Variants of a helical minibinder against a fungal protein kinase domain

The starting design is a 68-residue minibinder with three helices, set against a fungal-type protein kinase domain-containing protein from Agaricomycetes. Its second helix lies along a helical stretch of the target, while its first and third helices meet a neighbouring strand and loop. All structures and all statements about binding given here come from computation, and none has been measured.

Target sequence, which may be a single domain of the protein: MPYNATIKEEAQYARSLGDGATEDKFHATYSAILTTWFPSDKGYIIDHQVMGEGGKPEYIIVRHAGGKRNPLLIVELKRPSKWNDAGKKEVLSDLTTYIEGRFDLTQYNTIYGLGGIGLNWMVCKMEKSGQHVPQTILGWRADISSDQSYTDFAEVADKIYHIQ

Starting binder sequence: MTAEERKYFEKYKKEAHALLKEQAELIDDEGARLALEAVVEHYEKNPKKDKNQKLFYKAYKSVLKALQ

The two are predicted to dock like this:
């Protein structure tokens, strides 16, 4: 089932603000989408702007298990004007730093990262064991609110649900 | 560089090339390059003291330079 009309309308509003829009104009869109996949009645908490080692990612998706608040997905956003090679590198580098800094908080070996630049989005993962190298599992997609992105996110969310 | 250090350096270079191939097949050549650049940038911002991690960084940076 694609995202509802309200979510799509919010995404189009954020896009309508143009390349000069600040990052905060996209927070509602991403919050609504993350809530779609990680609601509290499925056992997930969406934590916002959590300061930690390496900085303050926009969102952290947490699941309580084994007496820990296990980070599963870390989300970092950039404003649309960062849609270029430098911004793409920056978001992936920030995700790498944020994930590495939080491996000691999880009982699991894997943390996923979601990067957003405006409505463009991508997903990577990192493993605690070995070298901390981000592995992109979903390349950049043009519109996180699109029907195709709903399908893509469903596949990513399924992987996250099965972290153990 | 000792013989053992050379062995790990070459191993890490092979891993970097494998990452590039995997990412290029999954995404594209630009995406593969950006993934490697992100690893190098992370290490430059967060220097490691572990000798093995320094060899890892040197190997990845060497591969990145060859692309530029």
């Amino acid at each position: 089932m694609p995202y509802n009309a309200t979510i799509k309308e919010e995404a189009q509003y954020a896009r309508s603000l143009g390349d000069g829009a600040t990052e905060d104009k996209f927070h509602a869109t991403y919050s609504a989408i993350l809530t779609t996949w990680f609601p509290s009645d499925k056992g997930y908490i969406i934590d916002h702007q959590v300061m930690g080692e390496g900085g303050k990612p926009e969102y952290i998706i947490v699941r309580h298990a084994g007496g820990k608040r296990n980070p599963l997905l870390i989300v970092e956003l950039k404003r649309p004007s960062k849609w270029n090679d430098a911004g793409k590198k920056e978001v992936l580098s920030d995700l790498t730093t944020y994930i590495e800094g939080r491996f000691d908080l999880t009982q699991y070996n894997t943390i996923y990262g979601l990067g957003g630049i405006g409505l463009n989005w991508m997903v990577c993962k990192m493993e605690k064991s070995g070298q901390h190298v981000p592995q992109t599992i979903l390349g950049w997609r043009a519109d996180i609110s699109s029907d195709q992105s709903y399908t893509d996110f469903a596949e990513v969310a399924d992987k996250i649900y099965h972290i153990q | 560089m000792t013989a053992e250090e050379r062995k790990y350096f070459e191993k890490y270079k092979k891993e970097a090339h494998a990452l590039l191939k995997e990412q290029a097949e999954l995404i594209d050549d630009e995406g593969a390059r950006l993934a490697l650049e992100a690893v190098v940038e992370h290490y430059e911002k967060n220097p490691k003291k572990d000798k093995n991690q320094k060899l890892f960084y040197k190997a990845y940076k060497s591969v990145l330079k060859a692309l530029q």

On the target's helical face, binder L34 rests against D85 and K88, and binder A38 against L92 and S93. Binder E41 forms a salt bridge with target K89, and binder H42 reaches target T96, T97 and E100. On the strand and loop, binder L19, V39 and F56 gather around target V133, while binder Q23, L26 and I27 cover target T136 and I137. Each variant is made from the current lead and compared with it, beginning with this design.

The variant H42Q+F56L is far less likely to bind, by the model. In the lead, H42 of the second helix lies against target T96 and T97 and hydrogen bonds to T97 and E100, while F56 of the third helix covers target Q131 and V133. The variant cannot be placed reliably on the target, so its contacts are unknown, and this result alone cannot divide the loss between the two mutations. Neither is kept.

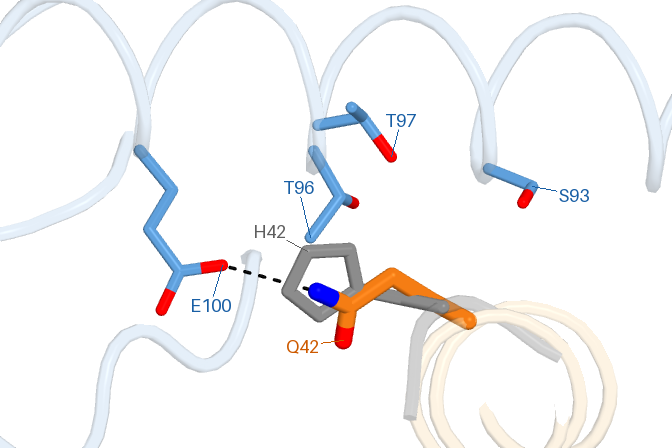
H42Q near target S93, T96, T97 and E100, with the old side chain in gray, the new one in orange and target residues in blue. Only one of the repeated predictions is pictured each time, with dashes for its possible hydrogen bonds; the description keeps to bonds found in a majority of the models.

F56E is predicted to diminish binding severely and is rejected. It replaces the aromatic ring over target Q131 and V133 with a carboxylate, and again no dependable bound arrangement emerges. A likely reason is the cost of stripping water from a charged group beside the nonpolar side chain of V133.

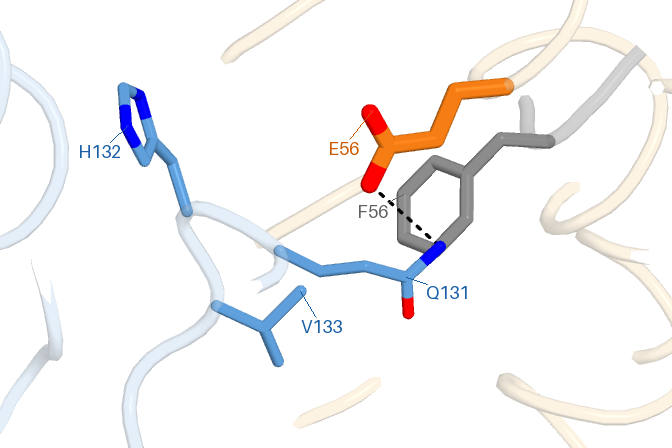
F56E with target Q131, H132 and V133.

N52Q leaves predicted binding about where it was. Asparagine at this third-helix position only grazes target Q131, and glutamine, the same amide with one more methylene, does no more. The starting design remains the current lead.

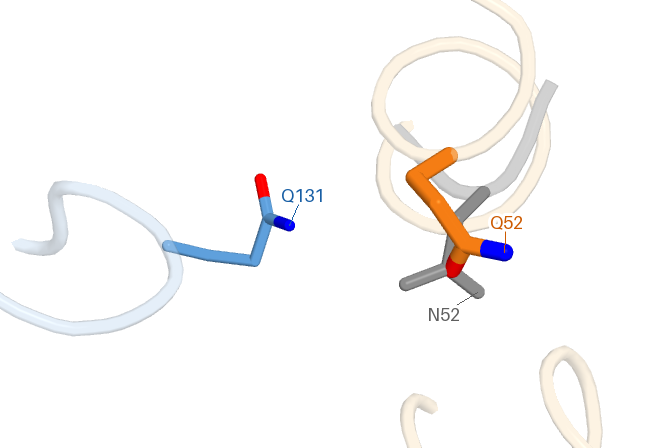
N52Q with target Q131.

With S62R, also in the third helix, the design is about as likely to bind as before, by the model. Neither the small serine nor the long, positively charged arginine makes a lasting contact with the target, which probably explains the indifference. The mutation is not carried forward.

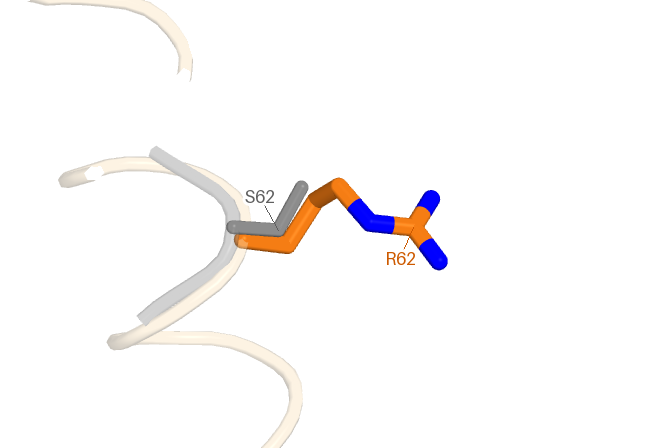
S62R, with no target residue near enough to be drawn.

F56L on its own has little effect on predicted binding, and the lead keeps its phenylalanine. Leucine gives up the packing against target V133 and only brushes Q131, and the salt bridge from binder K48 to target E100 also disappears. Since leucine is tolerated and glutamate is not, nonpolar character seems to matter more here than the ring itself. The result also points to H42Q as the main liability in H42Q+F56L, although that mutation is not examined alone.

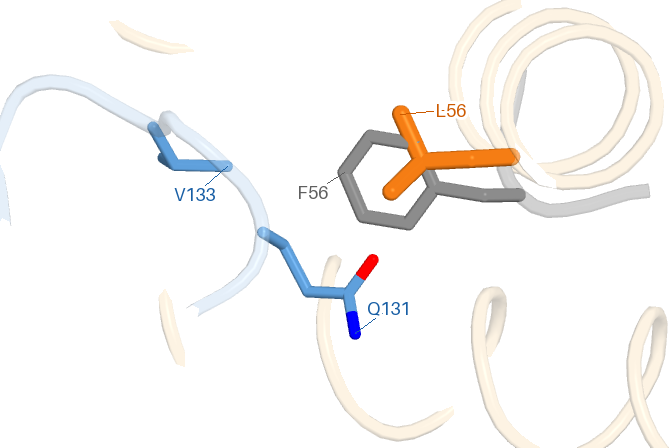
F56L with target Q131 and V133.

K48L is predicted neither to boost nor to diminish binding appreciably and is not adopted. The lysine, in the loop after the second helix, pairs with target E100, whereas leucine finds no stable partner. Binder E41 also stops packing against target K89. The K48 salt bridge appears dispensable, perhaps because an ion pair made from a flexible loop gains little over contact with water.

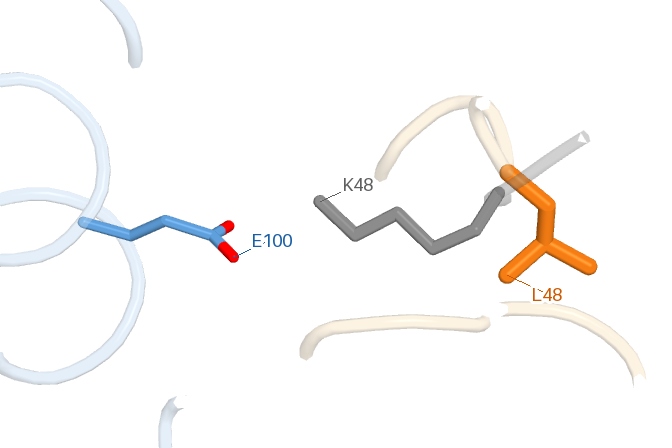
K48L with target E100.

L19Y is predicted to boost binding greatly. Leucine at this first-helix position simply rests on target V133, whereas tyrosine reaches the backbone of target P134 and hydrogen bonds to it. Tyrosine plausibly suits the site because it keeps a largely nonpolar body while offering a hydroxyl to the exposed main chain. Other shifts may contribute: binder Y43 gains a hydrogen bond to the backbone of target H132, and binder E37 a salt bridge with target K89. Meanwhile binder H42 and N46 lose their hydrogen bonds to target T97, and binder E41 its packing against target S93. This variant becomes the current lead.

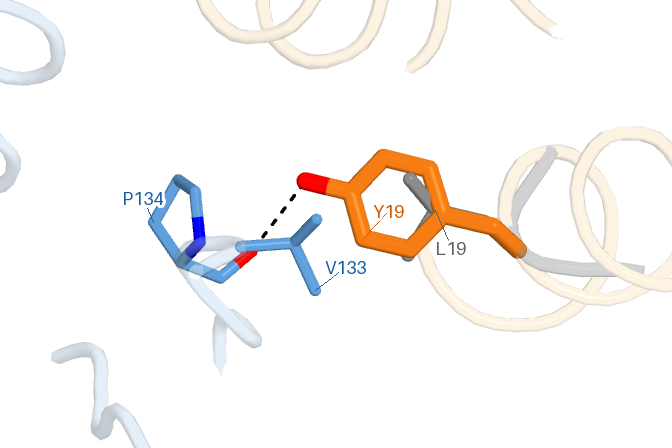
L19Y with target V133 and P134.

E41Q makes the new lead much less likely to bind, by the model, and is discarded. The second-helix glutamate both lies against target K89 and forms a salt bridge with it, while the similarly sized but neutral glutamine makes only glancing contact with K89 and S93. This suggests that the negative charge is what counts. Binder Y43 also loses a hydrogen bond to target Q131, and added contacts from binder A38 to target S93 and from binder H42 to target T97 do not compensate.

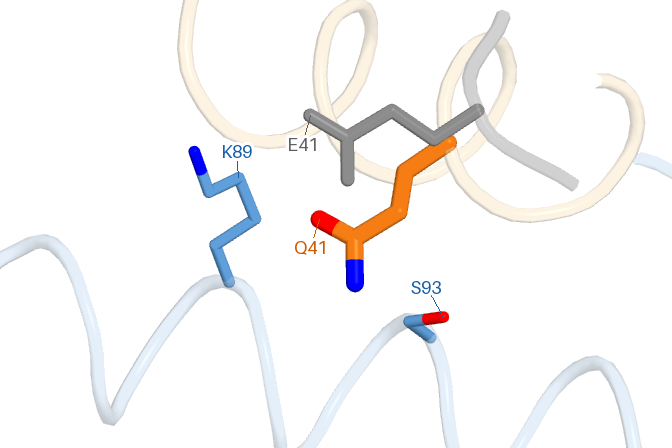
E41Q with target K89 and S93.

Predicted binding is essentially unchanged by Y43F. In the lead, this second-helix tyrosine hydrogen bonds to target Q131 and the backbone of H132, and without the hydroxyl the ring only skims both residues. Those bonds may be worth little more than the bonds to water that they replace. The lead retains Y43.

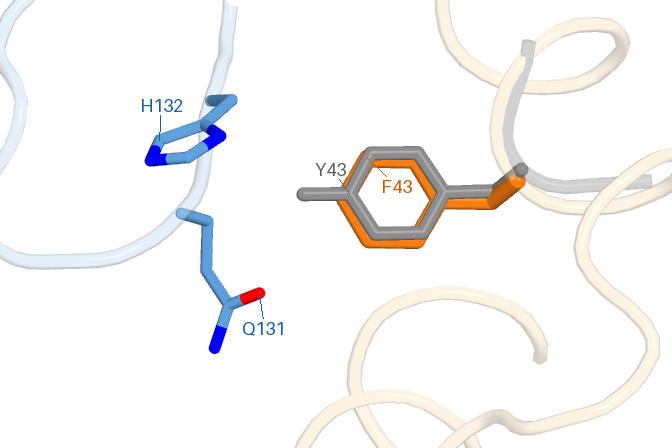
Y43F with target Q131 and H132.

Q23D is predicted to diminish binding sharply and is set aside. The first-helix glutamine sits against target T136 and hydrogen bonds to both its side chain and its backbone. With aspartate, the model finds no trustworthy placement for the binder. Aspartate is shorter by one carbon and negatively charged, and it may be unable to reach the same partners on the strand.

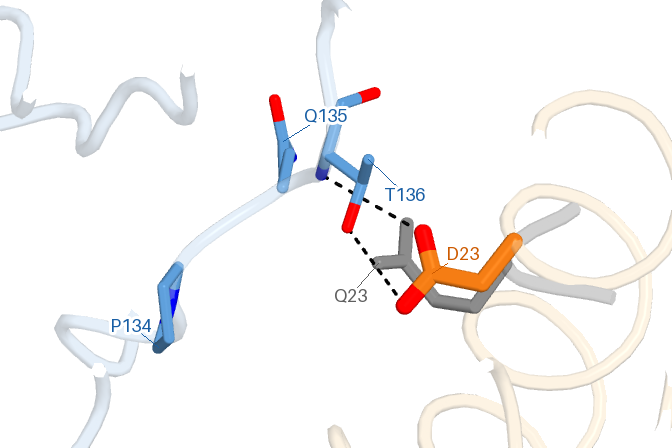
Q23D with target P134, Q135 and T136.

N46K yields a design that is more likely to bind, by the model. In the current lead, the asparagine in the loop after the second helix has no persistent target contact. Lysine has the length and charge to form a salt bridge with target E100, and binder Y43 additionally settles against target Q131. The new ion pair is the likeliest source of the gain, though the neutral result for K48L suggests that not every bridge to E100 is equally useful. N46K joins L19Y in the lead.

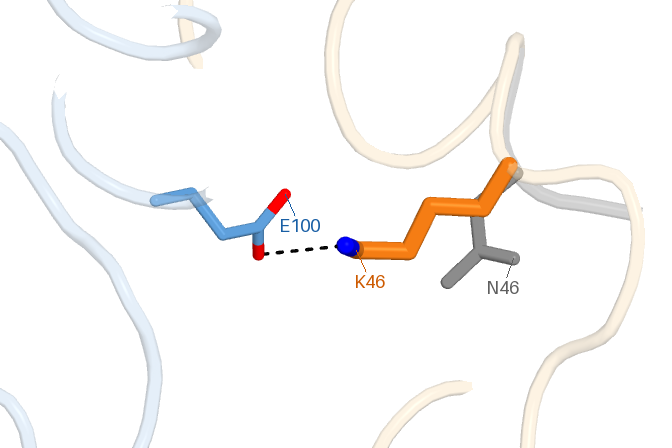
N46K with target E100.

For E30S, the prediction is greatly diminished binding, so the glutamate stays. E30, early in the second helix, sits close to the like-charged target D85, and serine makes only marginal contact there. Binder L34 and A38 gain packing against target K88 and S93 respectively, while binder Y43 loses it against target Q131. Removing a repulsion would be expected to help, and these contacts do not explain the loss.

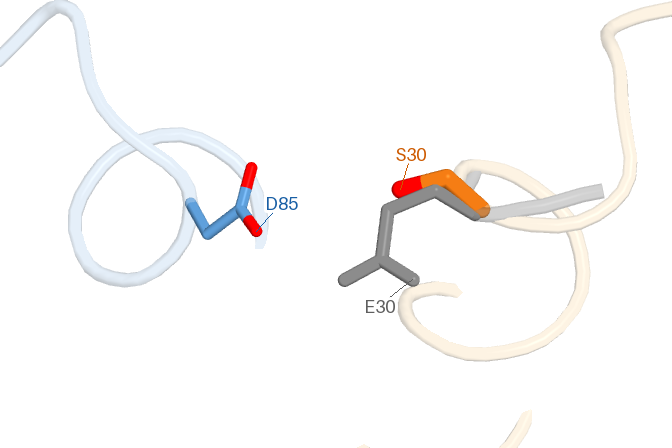
E30S with target D85.

The pair Q23E+D28G is predicted to boost binding. Glutamate at position 23 keeps the hydrogen bonds to the side chain and backbone of target T136, though it no longer packs against that residue. This suggests that aspartate fails there through short reach more than through charge. Position 28, in the loop between the first two helices, has no regular target contact before or after, although glycine could ease the turn. Elsewhere, binder E15 gains a hydrogen bond and packing with target Q131 as binder Y43 loses both, binder Y19 comes to rest on target P134, and binder E37 loses its salt bridge with target K89. Neither mutation can be credited separately, and both pass into the current lead.

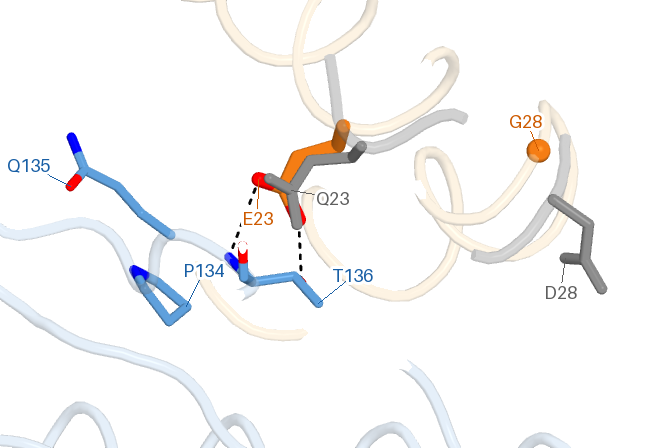
Q23E+D28G with target P134, Q135 and T136.

By the model, E23Q+A38Y is far less likely to bind, and the lead is unchanged. The restored glutamine keeps both hydrogen bonds to target T136 and packs against it again. In the second helix, A38 nestles against target K89, L92 and S93, and tyrosine extends this set to T96 and P134. Binder E37 regains its bridge to target K89, but binder E15 loses its hold on target Q131, and binder L26 its packing against target T136. Crowding by the tyrosine is a reasonable suspicion, which the double variant alone cannot confirm.

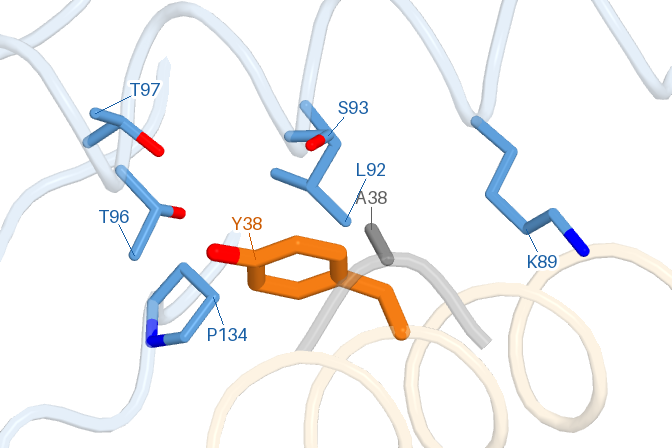
A38Y from E23Q+A38Y, with target K89, L92, S93, T96, T97 and P134.

I27P is predicted to diminish binding by a wide margin and is dropped. Isoleucine at the end of the first helix leans on target T136, whereas proline holds no consistent contact. Proline also lacks the backbone amide hydrogen used in a helix, so local distortion may add to the lost packing. Farther away, binder A38 loses its packing against target K89 and binder H42 gains packing against target E100.

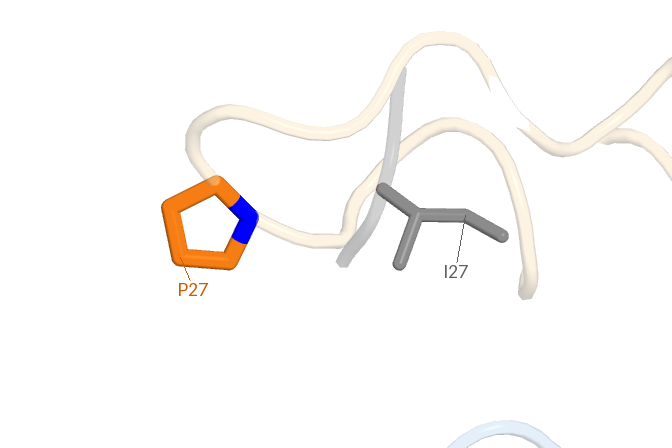
I27P, with the old binder laid onto the new pose and no target residue near enough to be drawn.

A38Y alone leaves the design much less likely to bind, by the model, and is not retained. Tyrosine touches target L92, S93, T96 and P134, where alanine touches K89, L92 and S93. Binder E15 again loses its contacts with target Q131, and binder Y19 no longer packs against target P134. Gains between binder E23 and target T136, binder E37 and target K89, and binder Y43 and target Q131 do not offset this. A38Y is therefore enough to account for the result of E23Q+A38Y. The bulky ring probably disturbs a close fit, even though it touches more of the target.

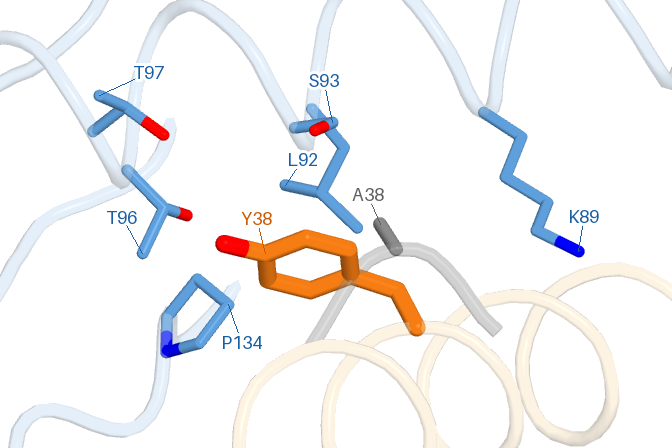
A38Y with target K89, L92, S93, T96, T97 and P134.

The best design of the series is L19Y+Q23E+D28G+N46K. It is far more likely to bind than the starting design, by the model, and its interface is predicted with confidence.

Final binder sequence: MTAEERKYFEKYKKEAHAYLKEEAELIGDEGARLALEAVVEHYEKKPKKDKNQKLFYKAYKSVLKALQ

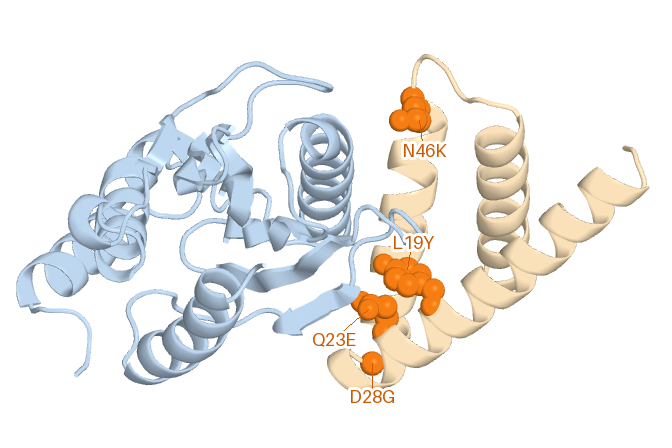
The whole final complex, with the target in pale blue, the binder in pale orange and the side chains that differ from the start as orange spheres.

The predictions favor a binder that engages both parts of this site. Along the target's strand and loop, they favor tyrosine at binder position 19, covering V133 and P134 and bonding to the P134 backbone. Target T136 is best served by a hydrogen-bonding side chain as long as glutamate or glutamine at binder position 23 and a helix-compatible nonpolar residue such as isoleucine at 27. The gain with glutamate at 23 is seen only alongside glycine at 28. Binder position 56, near target V133, accepts either phenylalanine or leucine.

Along the target's helical face, the predictions favor a small residue at binder position 38, a negative charge at 41 facing target K89, lysine at 46 facing target E100, and probably histidine at 42. Glutamate at 30 is also preferred to serine, for reasons the contacts leave unclear. Binder positions 43, 48, 52 and 62 tolerate the substitutions tried. The changes to avoid, by the model, are a shortened side chain at 23, proline at 27, serine at 30, bulk at 38, loss of the charge at 41 and a carboxylate at 56.